Fitting a nanobody to a Pseudomonas glucan biosynthesis protein

A protein surface that mixes oily and charged side chains poses a double problem. Covering the oily groups pays only if the shapes fit, while covering a charge costs energy unless something replaces the water around it. Our site, formed by helices and strands of the beta-1,3-glucan biosynthesis protein from Pseudomonas syringae, is such a surface.

Target sequence: MKEASAFCKSAMPGAIKEVYANQYWVPFAHDYGGNYLGVDLDPEQRGTSGQVINFGRDEDERFVLALSMEAFVEWLVCQLESGNALIRDEDDGGRSLNIREPESYNFLDSLPVLFASQRDLPGDPA

Starting nanobody (VHH), 113 residues: QVQLQESGGGLVQPGGSLRLSCAASGTTFPPIVMGWYRQAPGKERELVASILLDLFTFYAESVEGRFTISRDNVKNTLYLQMNSLKPEDTAMYYCRDFMTRSWGQGTQVTVSS

This is the structural model for those sequences.
């Protein structure tokens, strides 16, 4: 694991270990630039094993997107139903997940706005 | 109306394998988000695996490395390949289309010790 720095902050206090990389973060999506969404199997003391997080080269601040894989899938379905999330076909034959608000074509770039309120949480006792 | 029909359940010895299928009908396009749930007697229904499009998969920790979710968009069919089965995998298994919130009737998987 890399040493913690100003680039590895857990937005939800005490939820995500403040290290650059962790072998117990299981990625399931990426942006082709070394940034990922994944399942966190090694949370900090106030986090939940199985919580969904962002991490990677440019992810200086990490968010808990959901407390479980099921919760994340349900949340994503809601975003697709409302039209706030879109699946786009790319010129190279790939696909991407985009959010209409904020004005970003990349889901990862929207996280600081979508999940901003967790910065203010006091954290739960275990 | 989307209709989901599971098949492929049965009785198997520990360490064995089964492949579950879920045929979807009543739709003209592949569902975007689908998954497999299971419910053991006396327990809540839990998500086992899900697939977003044909690219992203998610697995419960208890099945990681043993189960594989996949789909065939031509047949409009979702699969769950279950290897190295354990008695604790015994449950009724359900297919779900998340966007329509549709469920199949379920197929029983029993892993006898």
């Amino acid at each position: 694991m890399k040493e913690a720095s100003a680039f590895c902050k857990s937005a939800m206090p005490g939820a995500i270990k403040e290290v650059y990389a962790n072998q117990y973060w299981v990625p399931f999506a990426h942006d082709y630039g070394g940034n990922y969404l994944g399942v966190d199997l090694d949370p900090e003391q106030r986090g939940t094993s199985g919580q969904v997080i962002n991490f990677g080269r440019d992810e200086d601040e990490r968010f808990v997107l959901a407390l479980s894989m099921e919760a994340f899938v349900e949340w994503l379905v809601c975003q697709l139903e409302s039209g706030n999330a879109l699946i786009r076909d790319e010129d190279d034959g790939g696909r991407s997940l985009n959010i209409r608000e904020p004005e970003s074509y990349n889901f990862l770039d929207s996280l600081p706005v979508l999940f901003a309120s967790q910065r203010d949480l006091p954290g739960d006792p275990a | 109306q989307v209709q989901l029909q599971e098949s492929g359940g049965g009785l198997v010895q520990p360490g064995g394998s089964l492949r579950l299928s879920c045929a979807a009908s009543g739709t003209t396009f592949p569902p975007i988000v689908m998954g497999w749930y299971r419910q053991a007697p006396g327990k809540e229904r839990e998500l086992v695996a899900s697939i977003l499009l044909d690219l992203f998969t998610f697995y419960a920790e208890s099945v990681e490395g043993r189960f594989t979710i996949s789909r065939d968009n031509v047949k409009n069919t979702l699969y769950l390949q279950m290897n190295s089965l354990k008695p604790e995998d015994t449950a009724m298994y359900y297919c779900r289309d998340f966007m329509t919130r549709s469920w199949g009737q379920g197929t029983q998987v029993t892993v006898s010790s």

Every structure and every change in binding here is computed, not measured. Numbering runs sequentially along each chain, without an antibody scheme, and residues belong to the nanobody unless assigned to the target. CDR1, CDR2 and CDR3 are its binding loops. Each design is built on the running best, initially the starting nanobody, and compared with it.

1. Quick check on glycine in place of Ser50, serine in place of Leu52 and asparagine in place of Phe56: gain, loss, or wash? Result: A predicted loss. These CDR2 mutations remove bulk and hydrophobic surface. Neither this design nor the starting one docks reliably, so contacts cannot explain the difference.

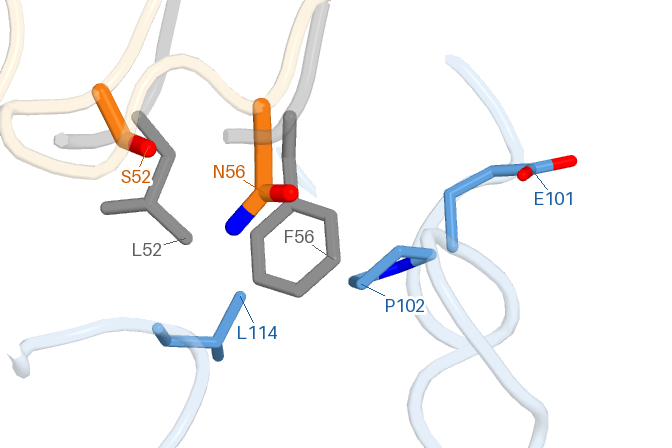
Asparagine in place of Phe56 and serine in place of Leu52, with the old binder overlaid on the new pose (old side chains gray, new ones orange, target Glu101, Pro102 and Leu114 blue). Each close-up shows one of several predicted models, with close polar atoms joined by dashes; the discussion ignores those that don't recur across predictions.

2. Is the design with phenylalanine in place of Leu52, glutamate in place of Asp54 and tryptophan in place of Phe58 worse at binding than the running best? Result: No, it is predicted to be far better, and becomes the running best. CDR2 now has a definite seat. Phe52 lies against target Leu76, Leu80, Ile87 and Leu97, Trp58 covers target Phe28 and Met69, and Glu54 forms a salt bridge with target Arg95. Larger rings and a longer acid plausibly suit these partners, though their contributions cannot be separated.

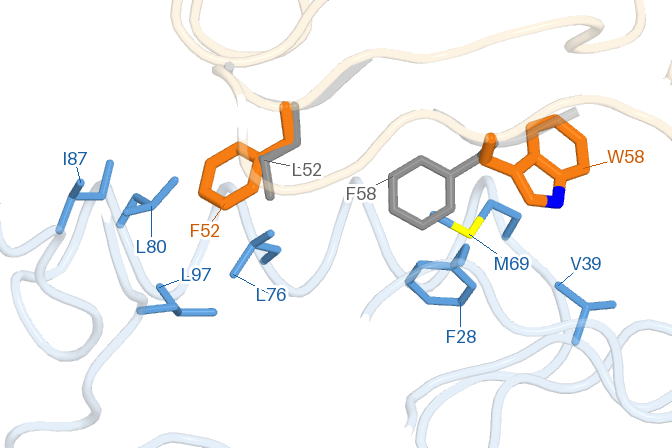
Tryptophan in place of Phe58 and phenylalanine in place of Leu52, with target Phe28, Met69, Leu76 and Leu80.

3. Is binding better with glutamate in place of Phe29, or not? Result: Better, yes, in the prediction, and Glu29 is carried forward. This CDR1 position has no lasting contact with the target before or after, so the interface offers no explanation.

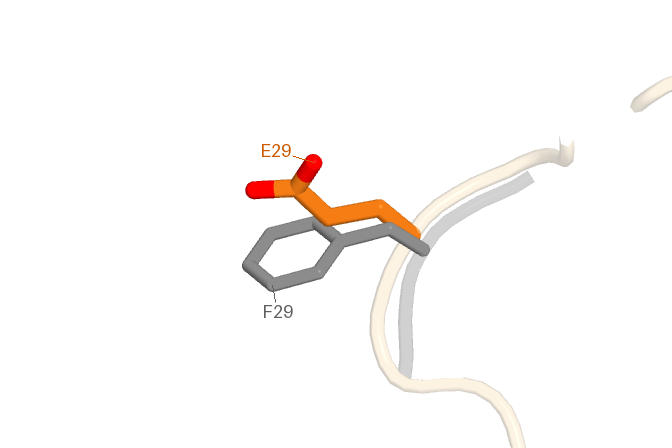
Glutamate in place of Phe29, with no target residue close enough to draw.

4. Any binding benefit from leucine in place of Phe52, phenylalanine in place of Leu55 and arginine in place of Phe56? Result: None. The set is a large predicted liability. In the running best, Phe56 nestles among target Phe28, Ala29, Met69, Phe72 and Leu76, and Leu55 leans on target Arg95. The new design finds no reliable position. Putting a charge into that oily patch is a likely cause, although losing the ring at 52 or enlarging 55 may also matter.

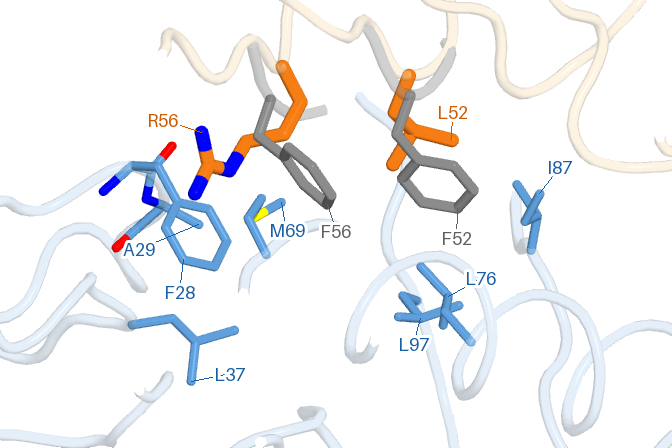
Arginine in place of Phe56 and leucine in place of Phe52, overlaid on the earlier pose near target Phe28, Met69 and Leu76.

5. Is the design with lysine in place of Val33, isoleucine in place of Phe52 and asparagine in place of Leu53 a poorer binder than the running best? Result: Yes, a far poorer one by prediction. Beforehand, Val33 in CDR1 grazes target Val73 and Leu80, while Phe52 and Leu53 both meet target Ile87. Afterward, the docking is uncertain. Lysine and asparagine probably find little on this nonpolar surface to replace their water.

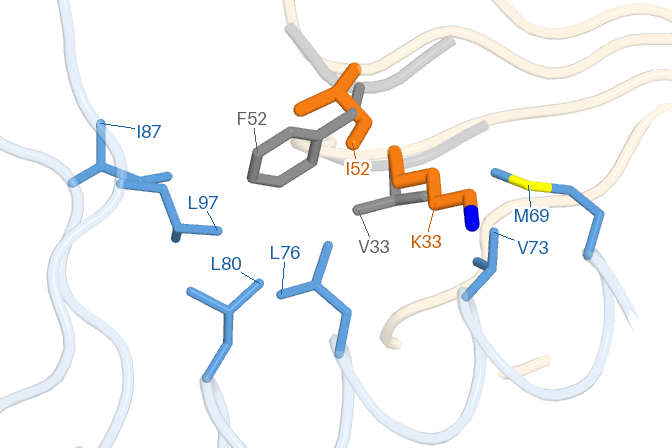
Isoleucine in place of Phe52 and lysine in place of Val33, overlaid on the earlier pose near target Val73, Leu80 and Ile87.

6. Arginine in place of Leu53 and glycine in place of Arg96: gain, loss, or wash? Result: A large computed loss. Leu53 rests on target Ile87 and Arg95, whereas Arg53 brings a positive charge close to that same arginine. In CDR3, Gly96 gives up the salt bridge to target Glu74. Added repulsion and lost attraction could both contribute.

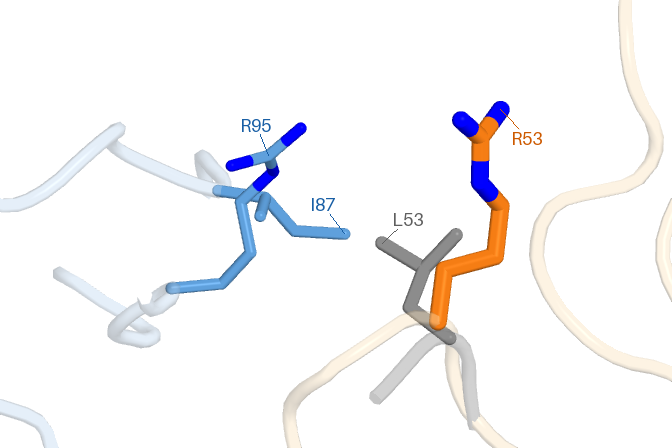
Arginine in place of Leu53, with target Ile87 and Arg95.

7. Does the design with aspartate in place of Glu54 and phenylalanine in place of Trp58 bind worse than the running best? Result: Yes, it is predicted to be much worse. Aspartate keeps the charge but is one carbon shorter, and only brushes target Arg95, with no salt bridge. Phe58 holds target Met69 but loses target Phe28. Both mutations look conservative, which suggests that reach matters at one or both positions.

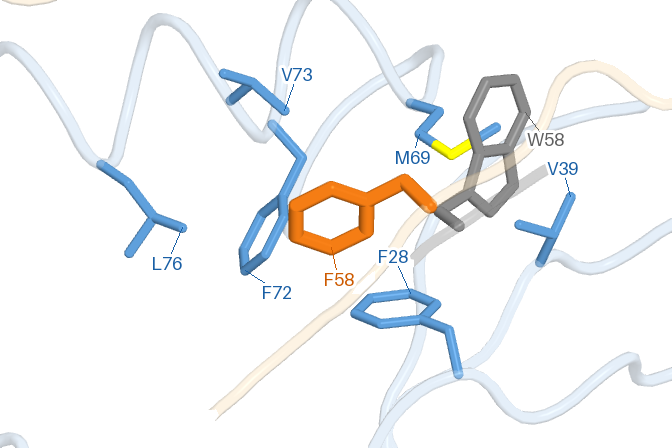
Phenylalanine in place of Trp58, with target Phe28, Val39 and Met69.

8. Is binding better with proline in place of Ile32 and phenylalanine in place of Leu53, or not? Result: Better, yes, as modelled, and both join the running best. Phe53 sits on target Leu80 and Ile87, which Ile32 only skims and Pro32 leaves alone, so the ring may be using vacated space. Elsewhere, Arg96 gains a salt bridge to target Glu70, while Phe52 loses target Ile87 and Leu97 and Met99 loses target Leu80. Neither mutation can claim the gain alone.

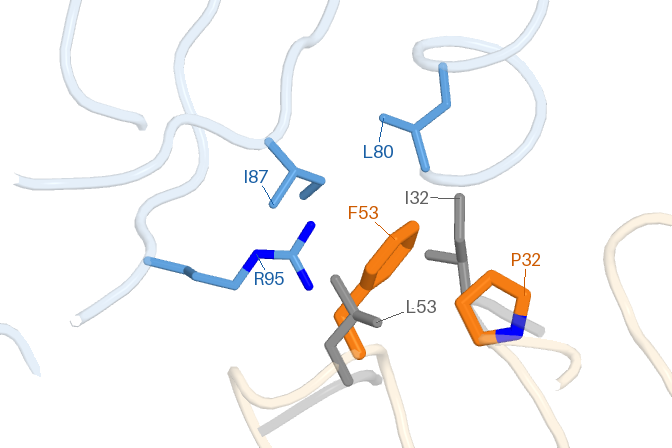
Phenylalanine in place of Leu53 and proline in place of Ile32, with target Leu80, Ile87 and Arg95.

9. Any benefit from tryptophan in place of Phe56 and serine in place of Thr100? Result: No predicted benefit and no harm, so the running best stands. Trp56 keeps the contacts with target Phe28, Met69 and Leu76 and adds target Ala29 and Phe72. Position 100 in CDR3 stays off the interface. The patch seems to accept a bigger ring without rewarding it.

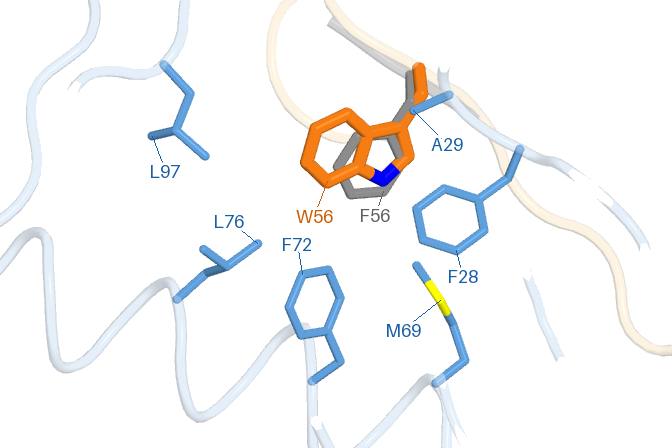
Tryptophan in place of Phe56, with target Phe28, Ala29, Met69, Phe72 and Leu76.

10. Is the design with tryptophan in place of Phe56, leucine in place of Tyr59 and serine in place of Thr100 a poorer binder than the running best? Result: No, it is predicted to be about equivalent, and is not kept. Trp56 retains target Phe28 and Met69, this time trading target Leu76 for target Ala29 and Val73. Positions 59 and 100 have no consistent partner either way, which may be why they tolerate change.

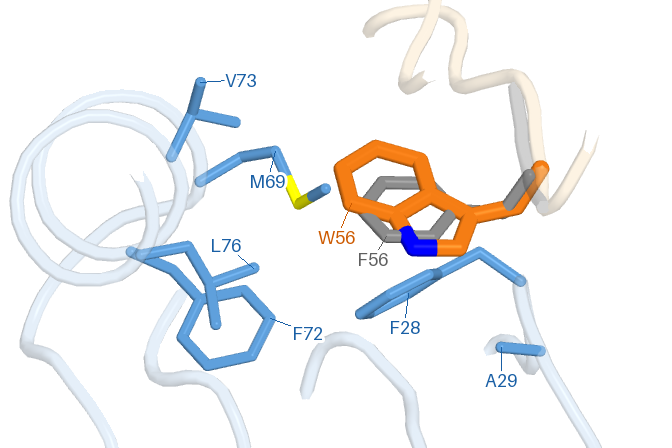
Tryptophan in place of Phe56, with target Phe28, Ala29, Met69 and Val73.

11. Quick check on methionine in place of Phe56 and phenylalanine in place of Trp58: gain, loss, or wash? Result: A predicted loss. Met56 reaches target Phe28 and Ala29 but gives up target Met69 and Leu76. Phe58 exchanges target Val39 for target Phe72 and Val73, and Arg96 loses its bridge to target Glu70. A flexible chain and a smaller ring may fill this patch less snugly.

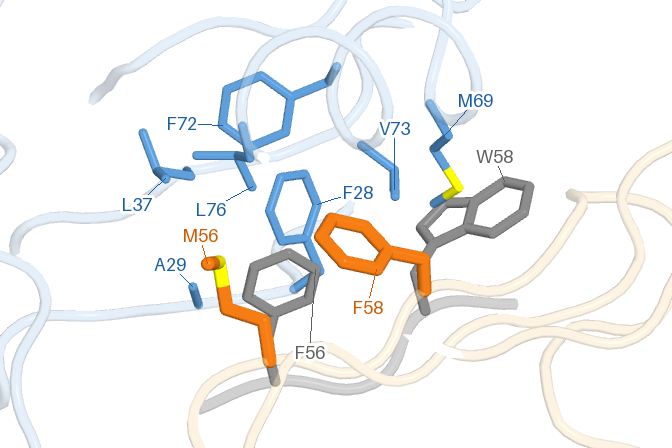
Phenylalanine in place of Trp58 and methionine in place of Phe56, with target Phe28, Met69 and Phe72.

12. Is the design with tryptophan in place of Glu54 and methionine in place of Trp58 worse at binding than the running best? Result: Yes, far worse in the calculation. It removes both the acid that pairs with target Arg95 and the ring that covers target Phe28, Val39 and Met69. No dependable complex emerges, perhaps because two anchors go at once.

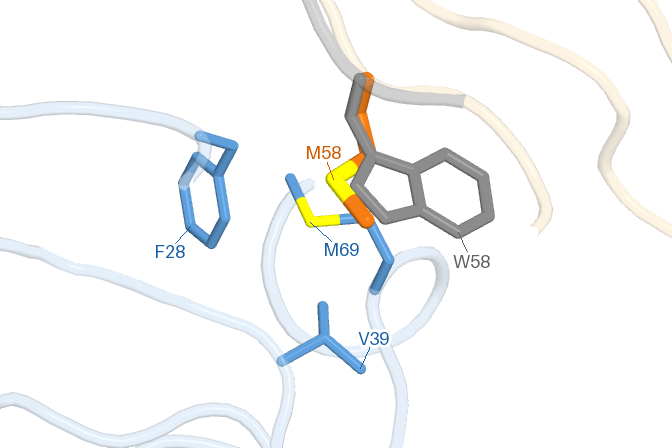
Methionine in place of Trp58, overlaid on the earlier pose near target Phe28, Val39 and Met69.

13. Is binding better with leucine in place of Pro31, or not? Result: Not better; predicted binding is about unchanged, and Pro31 stays. Neither side chain engages the target, and CDR1 apparently does not need proline's stiffness here.

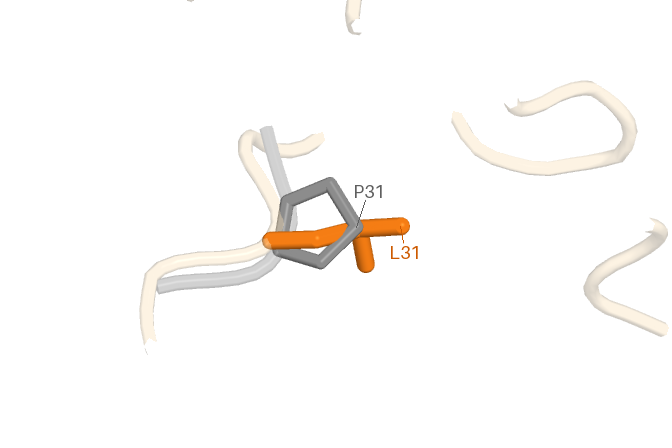
Leucine in place of Pro31, with no target residue near enough to show.

14. Any binding benefit from proline in place of Ser50 and asparagine in place of Phe56? Result: None. The pair is a major predicted liability. Asn56 abandons target Phe28, Met69 and Leu76, as might be expected of a small polar group on an oily patch. Pro50 presses on target Val73, which serine only grazes, and Thr57 gains a hydrogen bond to the backbone of target Phe28. Meanwhile, Phe52 slips off target Leu80, and Leu55 off target Arg95 and Ser96. The new contacts apparently cannot repay the lost packing.

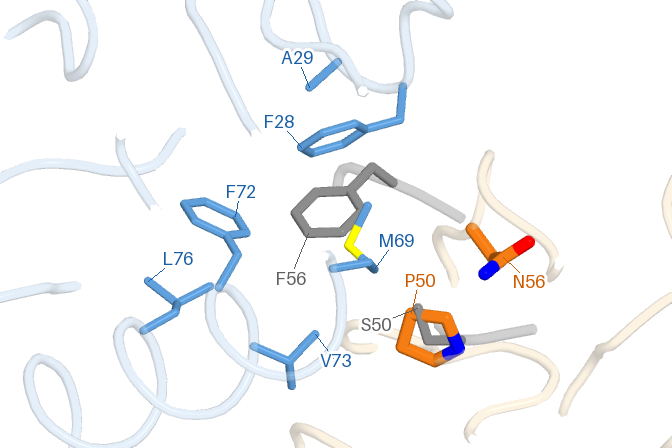
Asparagine in place of Phe56 and proline in place of Ser50, with target Phe28, Met69 and Val73.

15. Does lysine in place of Arg101 make a poorer binder than the running best? Result: No, a comparable one by prediction, and Arg101 stays. This CDR3 arginine forms a salt bridge with target Glu81, while lysine makes only glancing contact. That bridge appears dispensable, at least when the positive charge remains.

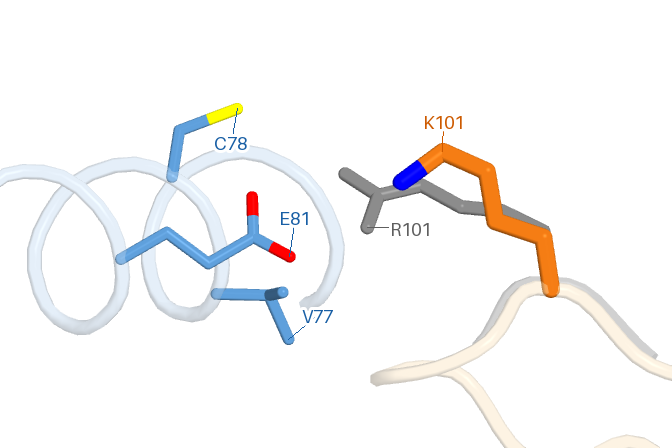
Lysine in place of Arg101, with target Val77, Cys78 and Glu81.

16. Proline in place of Leu55 and serine in place of Trp58: gain, loss, or wash? Result: A large predicted loss. Leu55 lies along the target strand at Arg95, Ser96 and Leu97, and Trp58 spans target Phe28, Val39 and Met69. With both replaced, the nanobody cannot be placed reliably. Proline may distort CDR2, and serine is probably too small and polar to stand in for tryptophan.

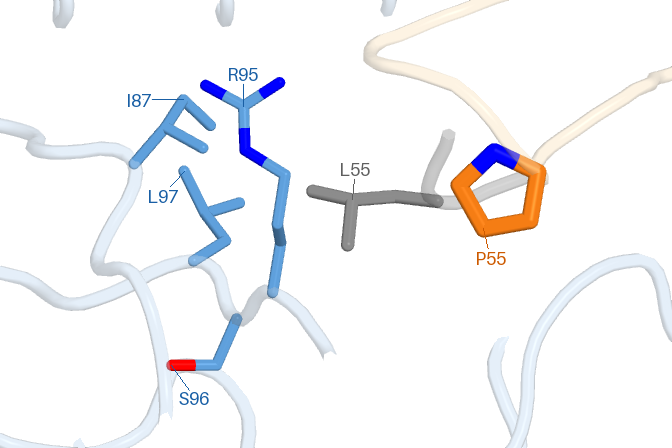
Proline in place of Leu55, overlaid on the earlier pose near target Arg95, Ser96 and Leu97.

17. Does the design with leucine in place of Phe53 and phenylalanine in place of Trp58 bind worse than the running best? Result: Yes, modelled binding is far worse. Leu53 trades target Leu80 for target Arg95, and Phe58 again trades target Val39 for target Phe72 and Val73. Neighbors shift too: Pro32 picks up target Ile87, but Phe56 loses target Leu76 and Arg96 loses target Glu70. Both replacements are hydrophobic, so size and shape seem to count as well.

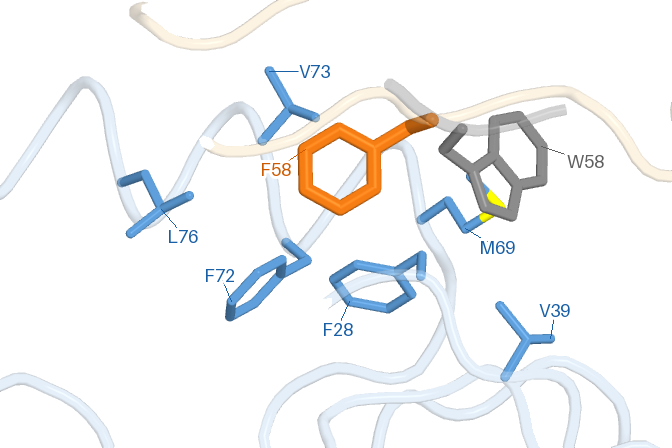
Phenylalanine in place of Trp58, with target Val39, Met69, Phe72 and Val73.

18. Is binding better with arginine in place of Phe53, glutamate in place of Leu55 and tyrosine in place of Phe56, or not? Result: Not. It is predicted to be much worse, with no trustworthy docking. Charges replace the side chains covering target Leu80, Ile87 and Leu97, and a hydroxyl joins the ring facing target Phe28 and Met69. Burying these polar groups is probably costly.

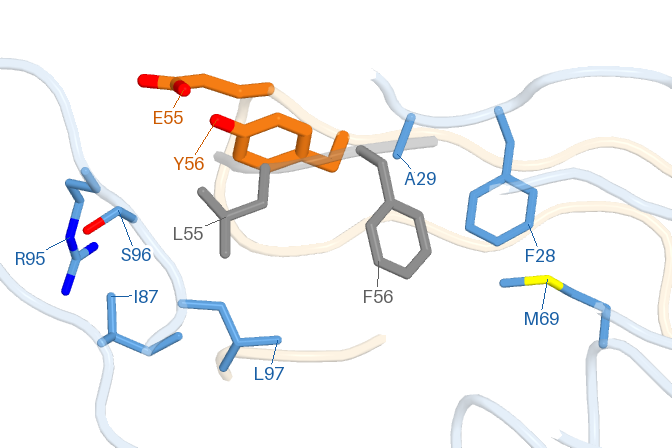
Tyrosine in place of Phe56 and glutamate in place of Leu55, overlaid on the earlier pose near target Phe28, Met69, Arg95 and Leu97.

19. Any benefit from valine in place of Leu55 and leucine in place of Phe98? Result: None. They are a predicted liability. Val55 no longer reaches target Leu97. In CDR3, Phe98 rests against target Val73 and Glu74, whereas Leu98 just skims target Val73 and Val77. Arg96 loses its salt bridges, although Arg101 gains one with target Glu74 and Met99 meets target Leu80. The smaller side chains probably loosen the fit.

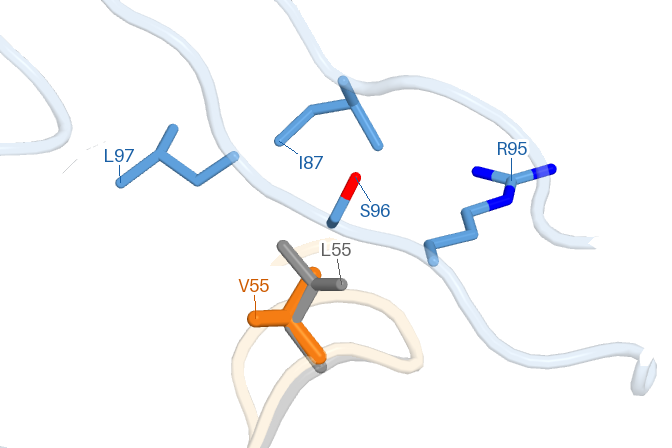
Valine in place of Leu55, with target Arg95, Ser96 and Leu97.

The overall best is design 8, which carries Glu29, Pro32, Phe52, Phe53, Glu54 and Trp58. It is predicted to bind far better than the starting nanobody, through a confidently modelled interface.

Final sequence: QVQLQESGGGLVQPGGSLRLSCAASGTTEPPPVMGWYRQAPGKERELVASIFFELFTWYAESVEGRFTISRDNVKNTLYLQMNSLKPEDTAMYYCRDFMTRSWGQGTQVTVSS

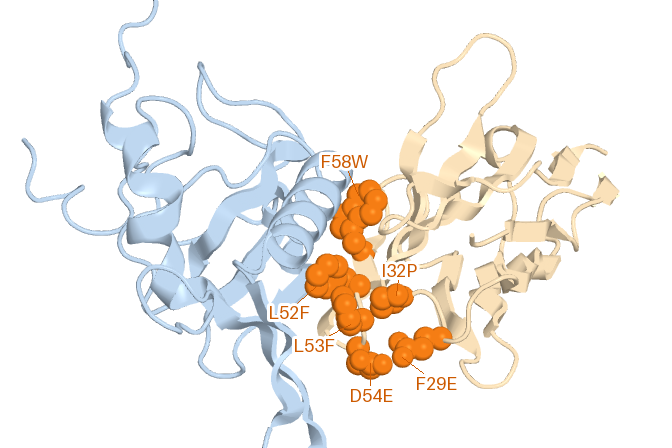
The whole final complex, with the target pale blue, the nanobody pale orange and side chains that differ from the start as orange spheres.

So what does this target want? The predictions favor a CDR2 rich in large hydrophobic side chains. Phe52 and Phe53 together cover target Leu76, Leu80 and Ile87, and Leu55 reaches target Leu97. Around target Phe28 and Met69, phenylalanine or tryptophan serves at 56, and tryptophan is favored at 58. Every design that replaces Trp58 fares worse, though always alongside another mutation.

Around that core, the predictions favor complementary charges: Glu54 for target Arg95, and Arg96 for target Glu70 and Glu74. Either arginine or lysine serves at 101. Val33, Phe98 and Met99 add packing along the target helix, while framework Tyr37 and Leu47 meet target Glu70. Away from the interface, glutamate is favored over phenylalanine at 29.

The predictions argue against charged or small polar groups on the oily core, a positive charge beside target Arg95, and shrinking the side chains that carry the interface. Most of these preferences come from mutations made together, so they are firmer as a pattern than as rules for single positions.